# Fitting a minibinder to a bacterial phosphoesterase domain protein

How can one small protein cover a surface that mixes oily rings, polar amides and acids, much of it on loops? Burying nonpolar groups is generally favorable, but polar groups stripped of water need new partners. This is the problem an 81-residue minibinder faces on its target, a bacterial calcineurin-like phosphoesterase domain-containing protein. All structures and binding outcomes here are computed predictions, not measurements.

Target sequence: MVYFIADTHFGEENIRLYENRPFVDITEMDNVLQKRWNSRVNQQDTIYVLGDFGANGQEKEILAQLNGRKFLVKGNHDIQTNQYYRDCGFMEVYDYPIIFKDFWILSHEPLYVNTNMPYANIFGHVHNSPIFKTYSNQHYCVSVERTQYAPISFDEIIMTIQKSNNS

Starting binder: QNPLENKYSPEQRKEFRRLFKLFMKLAKKKGKKKFIEYLRLLGKKLGYLGSFPYPNPKTKNLSPEESIKILKEVIEEIKKN

Folding the sequences together gives this model.
Amino acid sequence: MVYFIADTHFGEENIRLYENRPFVDITEMDNVLQKRWNSRVNQQDTIYVLGDFGANGQEKEILAQLNGRKFLVKGNHDIQTNQYYRDCGFMEVYDYPIIFKDFWILSHEPLYVNTNMPYANIFGHVHNSPIFKTYSNQHYCVSVERTQYAPISFDEIIMTIQKSNNS
Amino acid sequence: QNPLENKYSPEQRKEFRRLFKLFMKLAKKKGKKKFIEYLRLLGKKLGYLGSFPYPNPKTKNLSPEESIKILKEVIEEIKKN
């Protein structure tokens, strides 16, 4: 199966506080993120991290505890080299948006896709911002604040978009 | 087909996707700042009427032929710069 997640910010106390994440401390946040990741993702599954992974110098240790074949599309806070992230356990690391299944553009930030383009966009970055409370049916946000702090499957994304088309 | 939009014929989708992959390849060679600028330019020329980064429901309706023509024009602009 294929999964998506964004904005985990593992080990980042400032993000836990700023986003009002429902965890008593950073240890609880990291443990719940890992548990919910591993409860859905098996070692043979694929997961795309659409940026802002975090780990505060513990990337290798955190990635070693996470199931699946992991791919990173870098966000603006993923400041280490691509080689650093590969050495920590990502199979591939992308500095730029990528195309998945010839239709889905995977990016950290939301992209300018519209009805004149034969693409849809899976993205993160915006967390639970009220400005992005609604967005088009050619977009899907996977920031953890919107997905109950768990990875979301590609099939679940398709199902959600299909329901919105049936308005 | 995908669940979202079937405006394009199969051949038009294939052509747009071929050109979009070429656009991305050429824009990436200009560095990250220019890549983002070209991505914004393409979005606006393809009828996006909103402000970045907000998702915008308002889009100028274009035919697939117009959209392919615009993508070709942006590709040529990248090649010239």

Each step alters the incumbent, the best design so far. Substitutions are always in the binder, and three-letter names denote target residues unless marked as the binder's.

1. What comes of changing leucine 4 to phenylalanine, glycine 43 to alanine and serine 67 to glutamate? The loop leucine rests against Asn137 and Gln138, the glycine grazes Tyr112 and Asn114, and the serine grazes Asn116. The variant ranks far lower. It cannot be placed reliably on the target, so contacts offer no explanation.

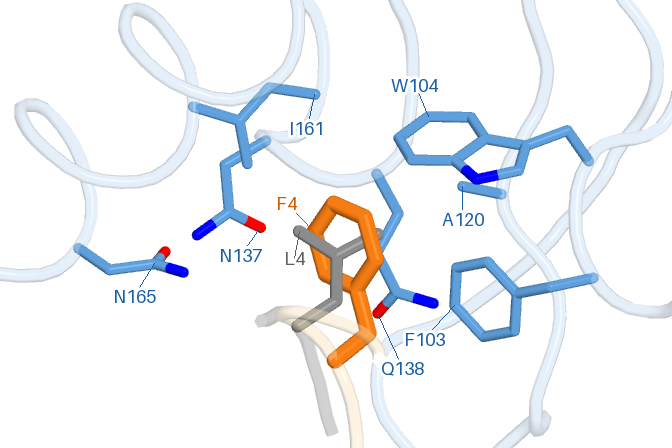
Leucine 4 to phenylalanine near Asn137 and Gln138, with the old side chain gray, the new one orange and target residues blue. Here and below, any dashes link polar atoms that lie close in one sampled model; a bond that most other predictions lack is treated as absent in the text.

2. How does the binder fare with glycine 31 to phenylalanine and proline 53 to isoleucine? Both sit in loops, the glycine brushing Tyr96 and the proline meeting Phe132. The calculation strongly disfavors the pair. No dependable pose emerges; glycine and proline have unusual backbone preferences, so either loop may be disturbed.

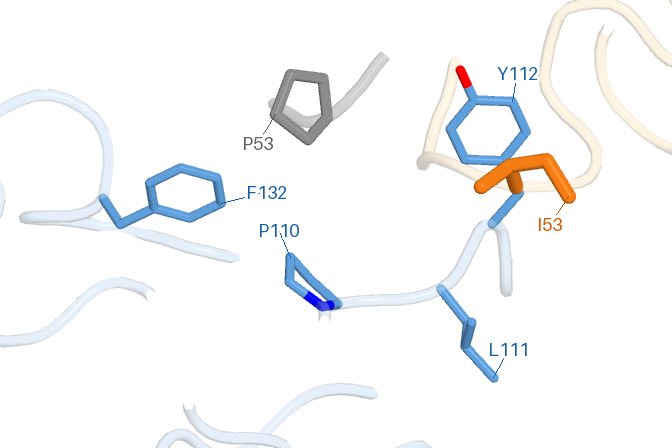
Proline 53 to isoleucine near Tyr112 and Phe132, with the variant laid onto the earlier pose.

3. What follows from lysine 32 to glutamate and lysine 60 to arginine? The first, in helix 2, lies against Tyr96; the second makes a backbone hydrogen bond to Asn116. The changes are expected to hurt. Arginine keeps that bond, but glutamate finds no steady partner, and binder Phe52 loses its backbone bond to Tyr112. Nearby Asp95 may repel the new acid.

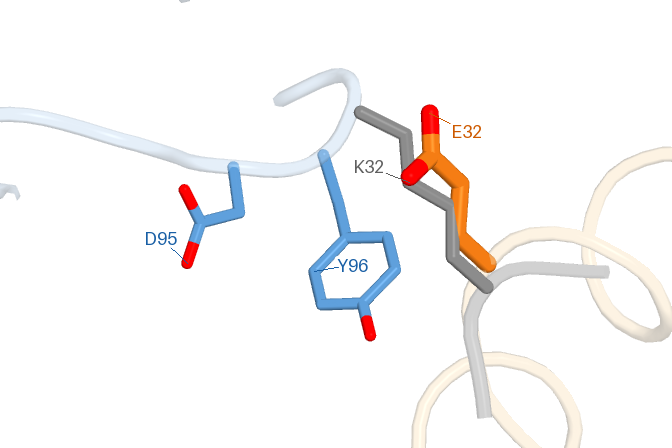
Lysine 32 to glutamate beside Asp95 and Tyr96.

4. What about tyrosine 8 to phenylalanine, lysine 21 to tyrosine and asparagine 61 to glutamine? The original tyrosine hydrogen-bonds to the Asn116 backbone and touches Pro118, the lysine pairs with Asp102, and the asparagine skims Asn116. The ranking is essentially unchanged, and the incumbent stays. Phenylalanine loses the bond but reaches Met117, the new tyrosine meets Ile99 and bonds to Asp102, and glutamine bonds to Thr115. Gains and losses plausibly cancel.

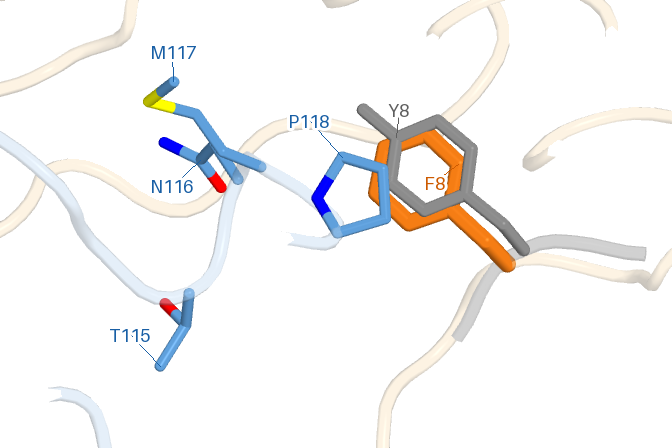
Tyrosine 8 to phenylalanine beside Asn116, Met117 and Pro118.

5. Where do methionine 24 to leucine, proline 53 to leucine and lysine 60 to arginine lead? The originals contact Pro97, Phe132 and Asn116, respectively. This design ranks lower. Position 24 switches to Ile99 and position 53 adds Ile131, but binder Pro55 leaves Phe132 and Tyr135, and binder Phe52 loses its bond to Tyr112. The replaced proline may help position its loop neighbors.

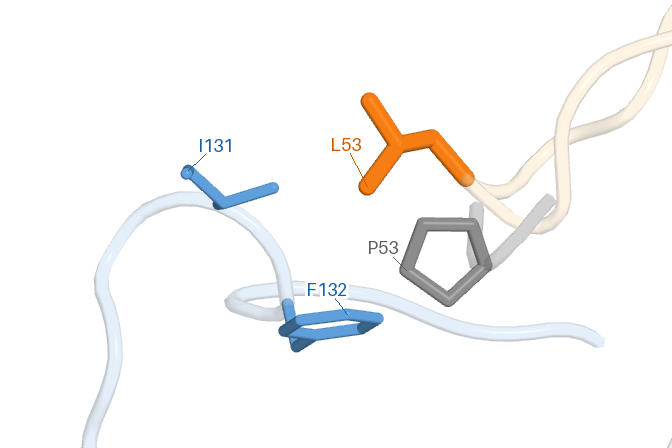
Proline 53 to leucine near Ile131 and Phe132, with the old binder laid onto the new pose.

6. What results from phenylalanine 20 to isoleucine, lysine 21 to leucine, lysine 28 to phenylalanine and serine 67 to aspartate? The helix 1 ring nestles among Ile99, Ile105, Met117 and Tyr119; the lysines meet Asp102 and Tyr96, and the serine skims Asn116. The set is expected to hurt greatly. The binder shifts, isoleucine retains only Met117, and the Asp102 salt bridge disappears. Losing nonpolar bulk and a charge pair together may unseat the helix.

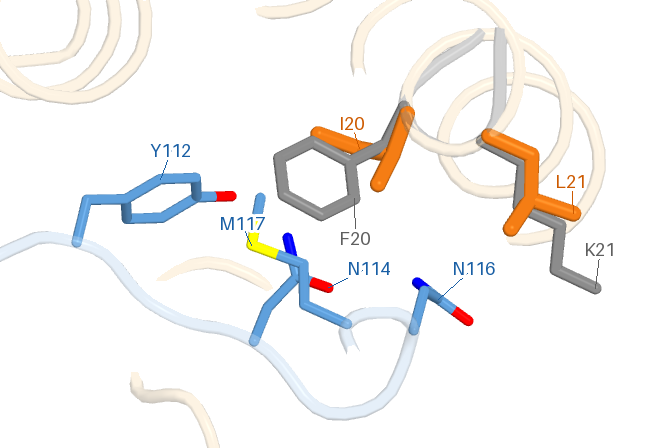
Phenylalanine 20 to isoleucine and lysine 21 to leucine near Asn116 and Met117, with the old binder laid onto the new pose.

7. How do lysine 7 to threonine, glycine 31 to valine and proline 55 to serine compare? Among these loop residues, the lysine bonds to Asn116, the glycine brushes Tyr96, and the proline leans on Phe132 and Tyr135. The calculation disfavors the trio. Threonine and valine make no lasting contact, and serine only grazes Thr134. Threonine probably lacks the reach, and serine the nonpolar surface, of its predecessor.

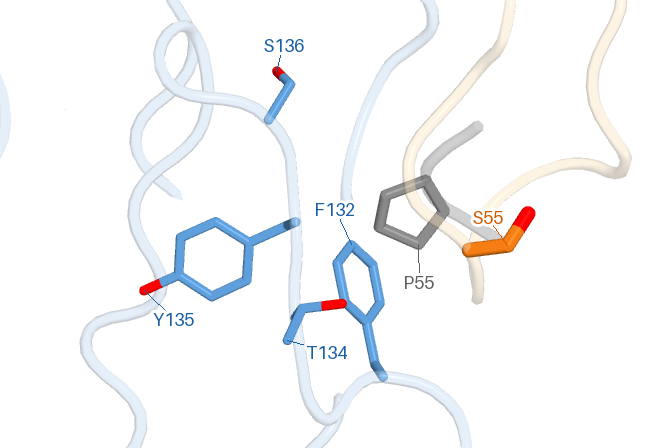
Proline 55 to serine near Phe132, Thr134 and Tyr135.

8. What if phenylalanine 20 to isoleucine comes with lysine 28 to tryptophan? The phenylalanine occupies the patch around Ile99 and Ile105, while the lysine lies along Tyr96. The result ranks lower. Tryptophan covers Asp95 and Tyr96, but isoleucine touches only Tyr119. As in step 6, the smaller, branched side chain seems unable to span the patch.

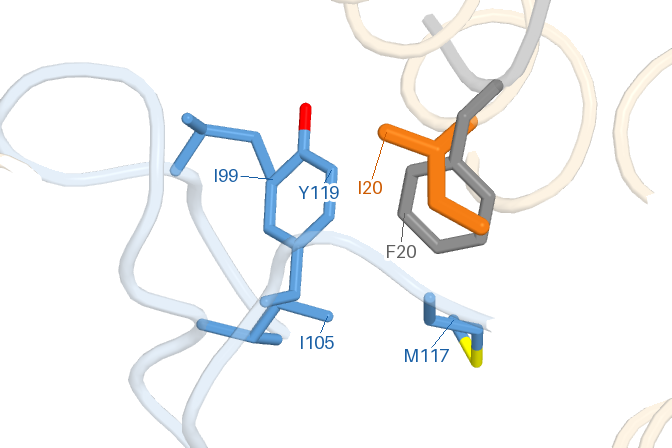
Phenylalanine 20 to isoleucine among Ile99, Ile105, Met117 and Tyr119.

9. What is the effect of phenylalanine 20 to tyrosine with phenylalanine 35 to aspartate? The first ring fills that same patch; the second, on helix 2, covers Tyr96 and Pro97. The pair is expected to hurt. Tyrosine keeps the patch except for Ile99, whereas aspartate has no stable contact. Putting a charge opposite nonpolar rings is the likelier cost, though it is not tested alone.

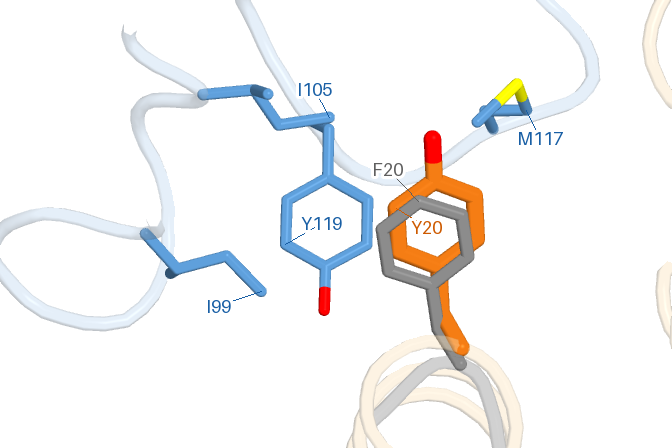
Phenylalanine 20 to tyrosine among Ile99, Ile105, Met117 and Tyr119.

10. What happens with asparagine 2 to methionine, lysine 28 to tyrosine, serine 51 to leucine and threonine 59 to leucine? In order, the originals meet Phe103, Tyr96, Tyr112 (faintly) and Asn114. This combination is heavily disfavored. Those partners remain, and tyrosine adds a hydrogen bond to Asp95. Binder Lys32 leaves Tyr96 and binder Arg40 leaves Tyr112, but other contacts form, so the size of the drop is unexplained.

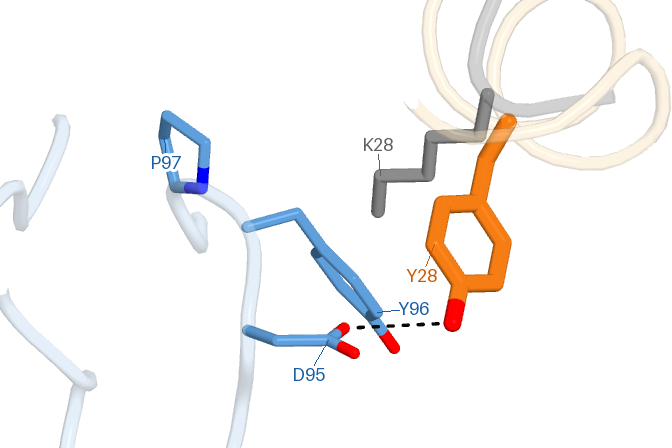
Lysine 28 to tyrosine beside Asp95, Tyr96 and Pro97.

11. How does the design respond to leucine 39 to phenylalanine and leucine 62 to glutamine? The first, in helix 2, touches Leu111; the second, in a loop, holds Asn116 through packing and a backbone bond. The variant ranks higher and becomes the incumbent. Phenylalanine spans Leu111 and Tyr112, and glutamine adds a hydrogen bond to Asn116. Either match, ring to nonpolar surface or amide to amide, could supply the gain.

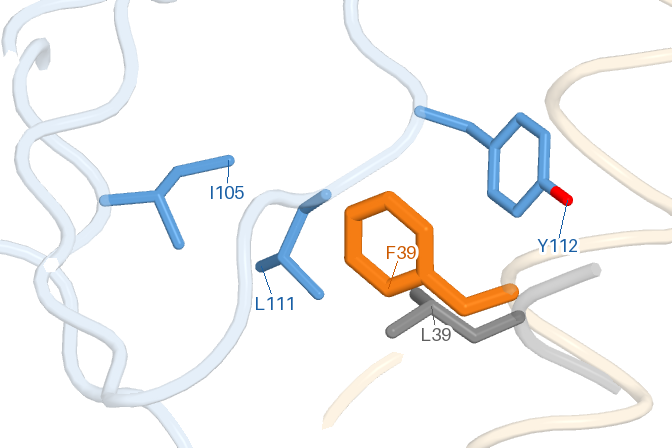
Leucine 39 to phenylalanine near Ile105, Leu111 and Tyr112.

12. What comes of leucine 4 to isoleucine, glutamate 5 to leucine and asparagine 61 to aspartate? In the incumbent, the leucine touches Phe103 and Gln138, the glutamate skims Phe103, and the asparagine skims Asn116. The calculation favors these substitutions, and all carry forward. Isoleucine meets Pro118 and Gln138, the new leucine covers Phe103 and Pro118, and aspartate stays peripheral. Added nonpolar burial may outweigh the loss of binder Gln62's new hydrogen bond.

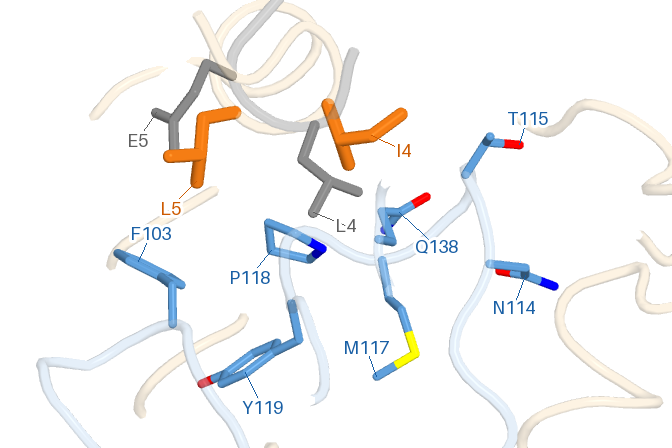
Leucine 4 to isoleucine and glutamate 5 to leucine near Phe103, Pro118 and Gln138.

13. What about arginine 13 to phenylalanine with phenylalanine 39 to leucine? The helix 1 arginine rests on Phe103, while the existing ring now contacts Ile105, Leu111 and Tyr112. The exchange ranks lower. The new phenylalanine meets Phe103 and Pro118, but leucine merely brushes Pro97, and binder Lys28 loses its bonds to Tyr96 and Pro97. Together with step 11, this suggests that position 39 benefits from a ring's reach.

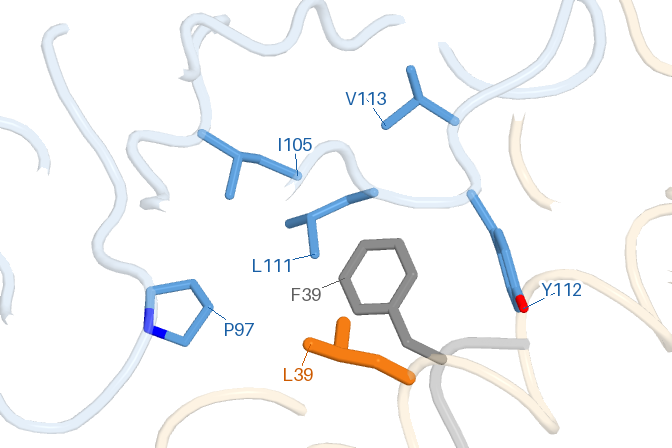
Phenylalanine 39 to leucine near Pro97, Ile105, Leu111 and Tyr112.

14. Where do proline 3 to serine, isoleucine 4 to lysine, arginine 40 to methionine and phenylalanine 52 to tryptophan lead? The proline grazes Asn165, the isoleucine meets Pro118 and Gln138, and the others touch Tyr112, the ring also reaching Pro110. They are expected to hurt. Serine disengages, lysine moves to Thr115, methionine scarcely reaches Tyr112, and tryptophan loses Pro110. Thinner packing at several places is a plausible cause.

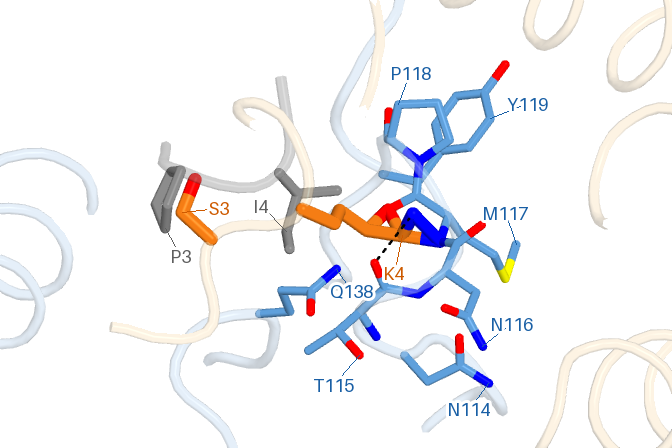
Isoleucine 4 to lysine and proline 3 to serine near Thr115, Pro118 and Gln138.

15. What follows from isoleucine 4 to leucine, arginine 13 to leucine, arginine 17 to lysine and isoleucine 36 to lysine? Position 4 meets Pro118 and Gln138, both arginines touch Phe103, position 17 also pairs with Asp102, and position 36 has no steady partner. The design ranks higher and takes over as incumbent. The leucine at 4 contacts Asn137 and Gln138, and that at 13 meets Pro118. Binder Lys17 keeps the salt bridge, bonds to the Asp102 backbone and lies along Pro118 and Tyr119, while binder Lys36 pairs with Glu109. Better charge matching probably contributes, though no substitution is isolated.

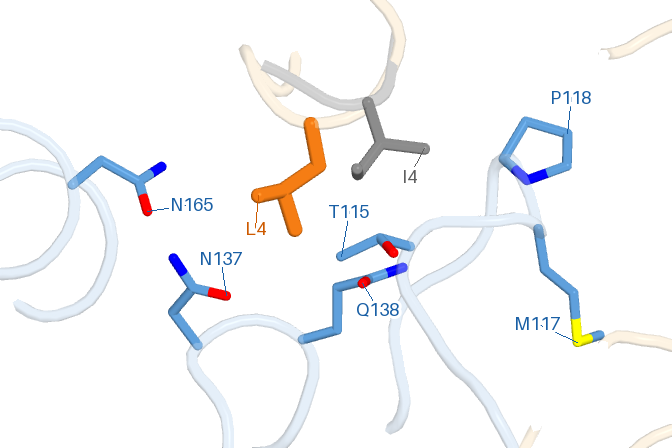
Isoleucine 4 to leucine near Pro118, Asn137 and Gln138.

16. How do phenylalanine 35 to isoleucine and threonine 59 to proline fare? The ring covers Tyr96 and Pro97, and the loop threonine touches Asn114. The calculation disfavors the pair. Both replacements keep those partners, but binder Lys28 and Lys32 lose their backbone bonds to Tyr96. The ring may help seat that tyrosine against the binder.

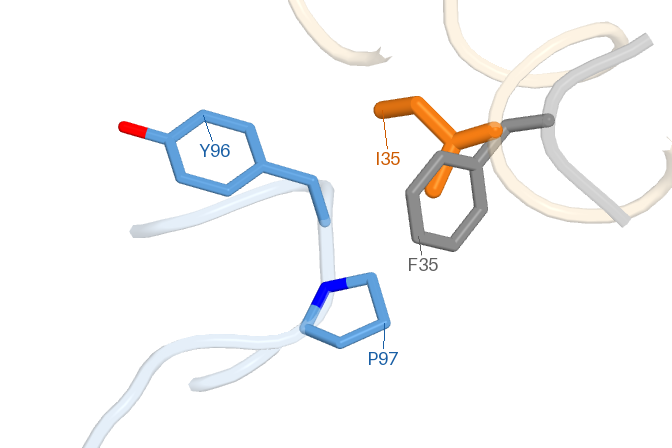
Phenylalanine 35 to isoleucine beside Tyr96 and Pro97.

The best design is that of step 15, which ranks far higher than the start and has a confidently predicted interface. This binder carries the new residues Leu5, Leu13, Lys17, Lys36, Phe39, Asp61 and Gln62, with position 4 back at leucine.

Final binder: QNPLLNKYSPEQLKEFKRLFKLFMKLAKKKGKKKFKEYFRLLGKKLGYLGSFPYPNPKTKDQSPEESIKILKEVIEEIKKN

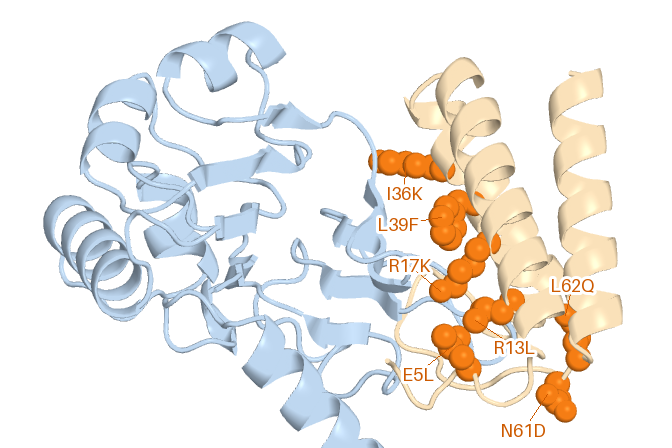
The whole final complex, with the target pale blue, the binder pale orange and side chains that differ from the start as orange spheres.

What does this target want? Because substitutions come in groups, each preference is an inference. The predictions favor an aromatic center: phenylalanine at binder position 20 against Ile99, Ile105, Met117 and Tyr119, at 35 against Tyr96 and Pro97, and at 39 against Leu111 and Tyr112. Leucines at 5 and 13 join the unvaried phenylalanine at 16 around Pro118, while prolines at 53 and 55 lay a loop across Tyr112 and Phe132.

Around that center, the predictions favor lysines facing acids: 17 and 21 at Asp102, 32 at Asp95, and 36 at Glu109. Positions 7, 8, 46, 60 and 62 hydrogen-bond to Asn116, largely through backbone atoms. The calculation disfavors designs that shrink the central rings, put acids at 32 or 35, replace the prolines at 53 or 55, or trade the lysine at 28 for an aromatic side chain.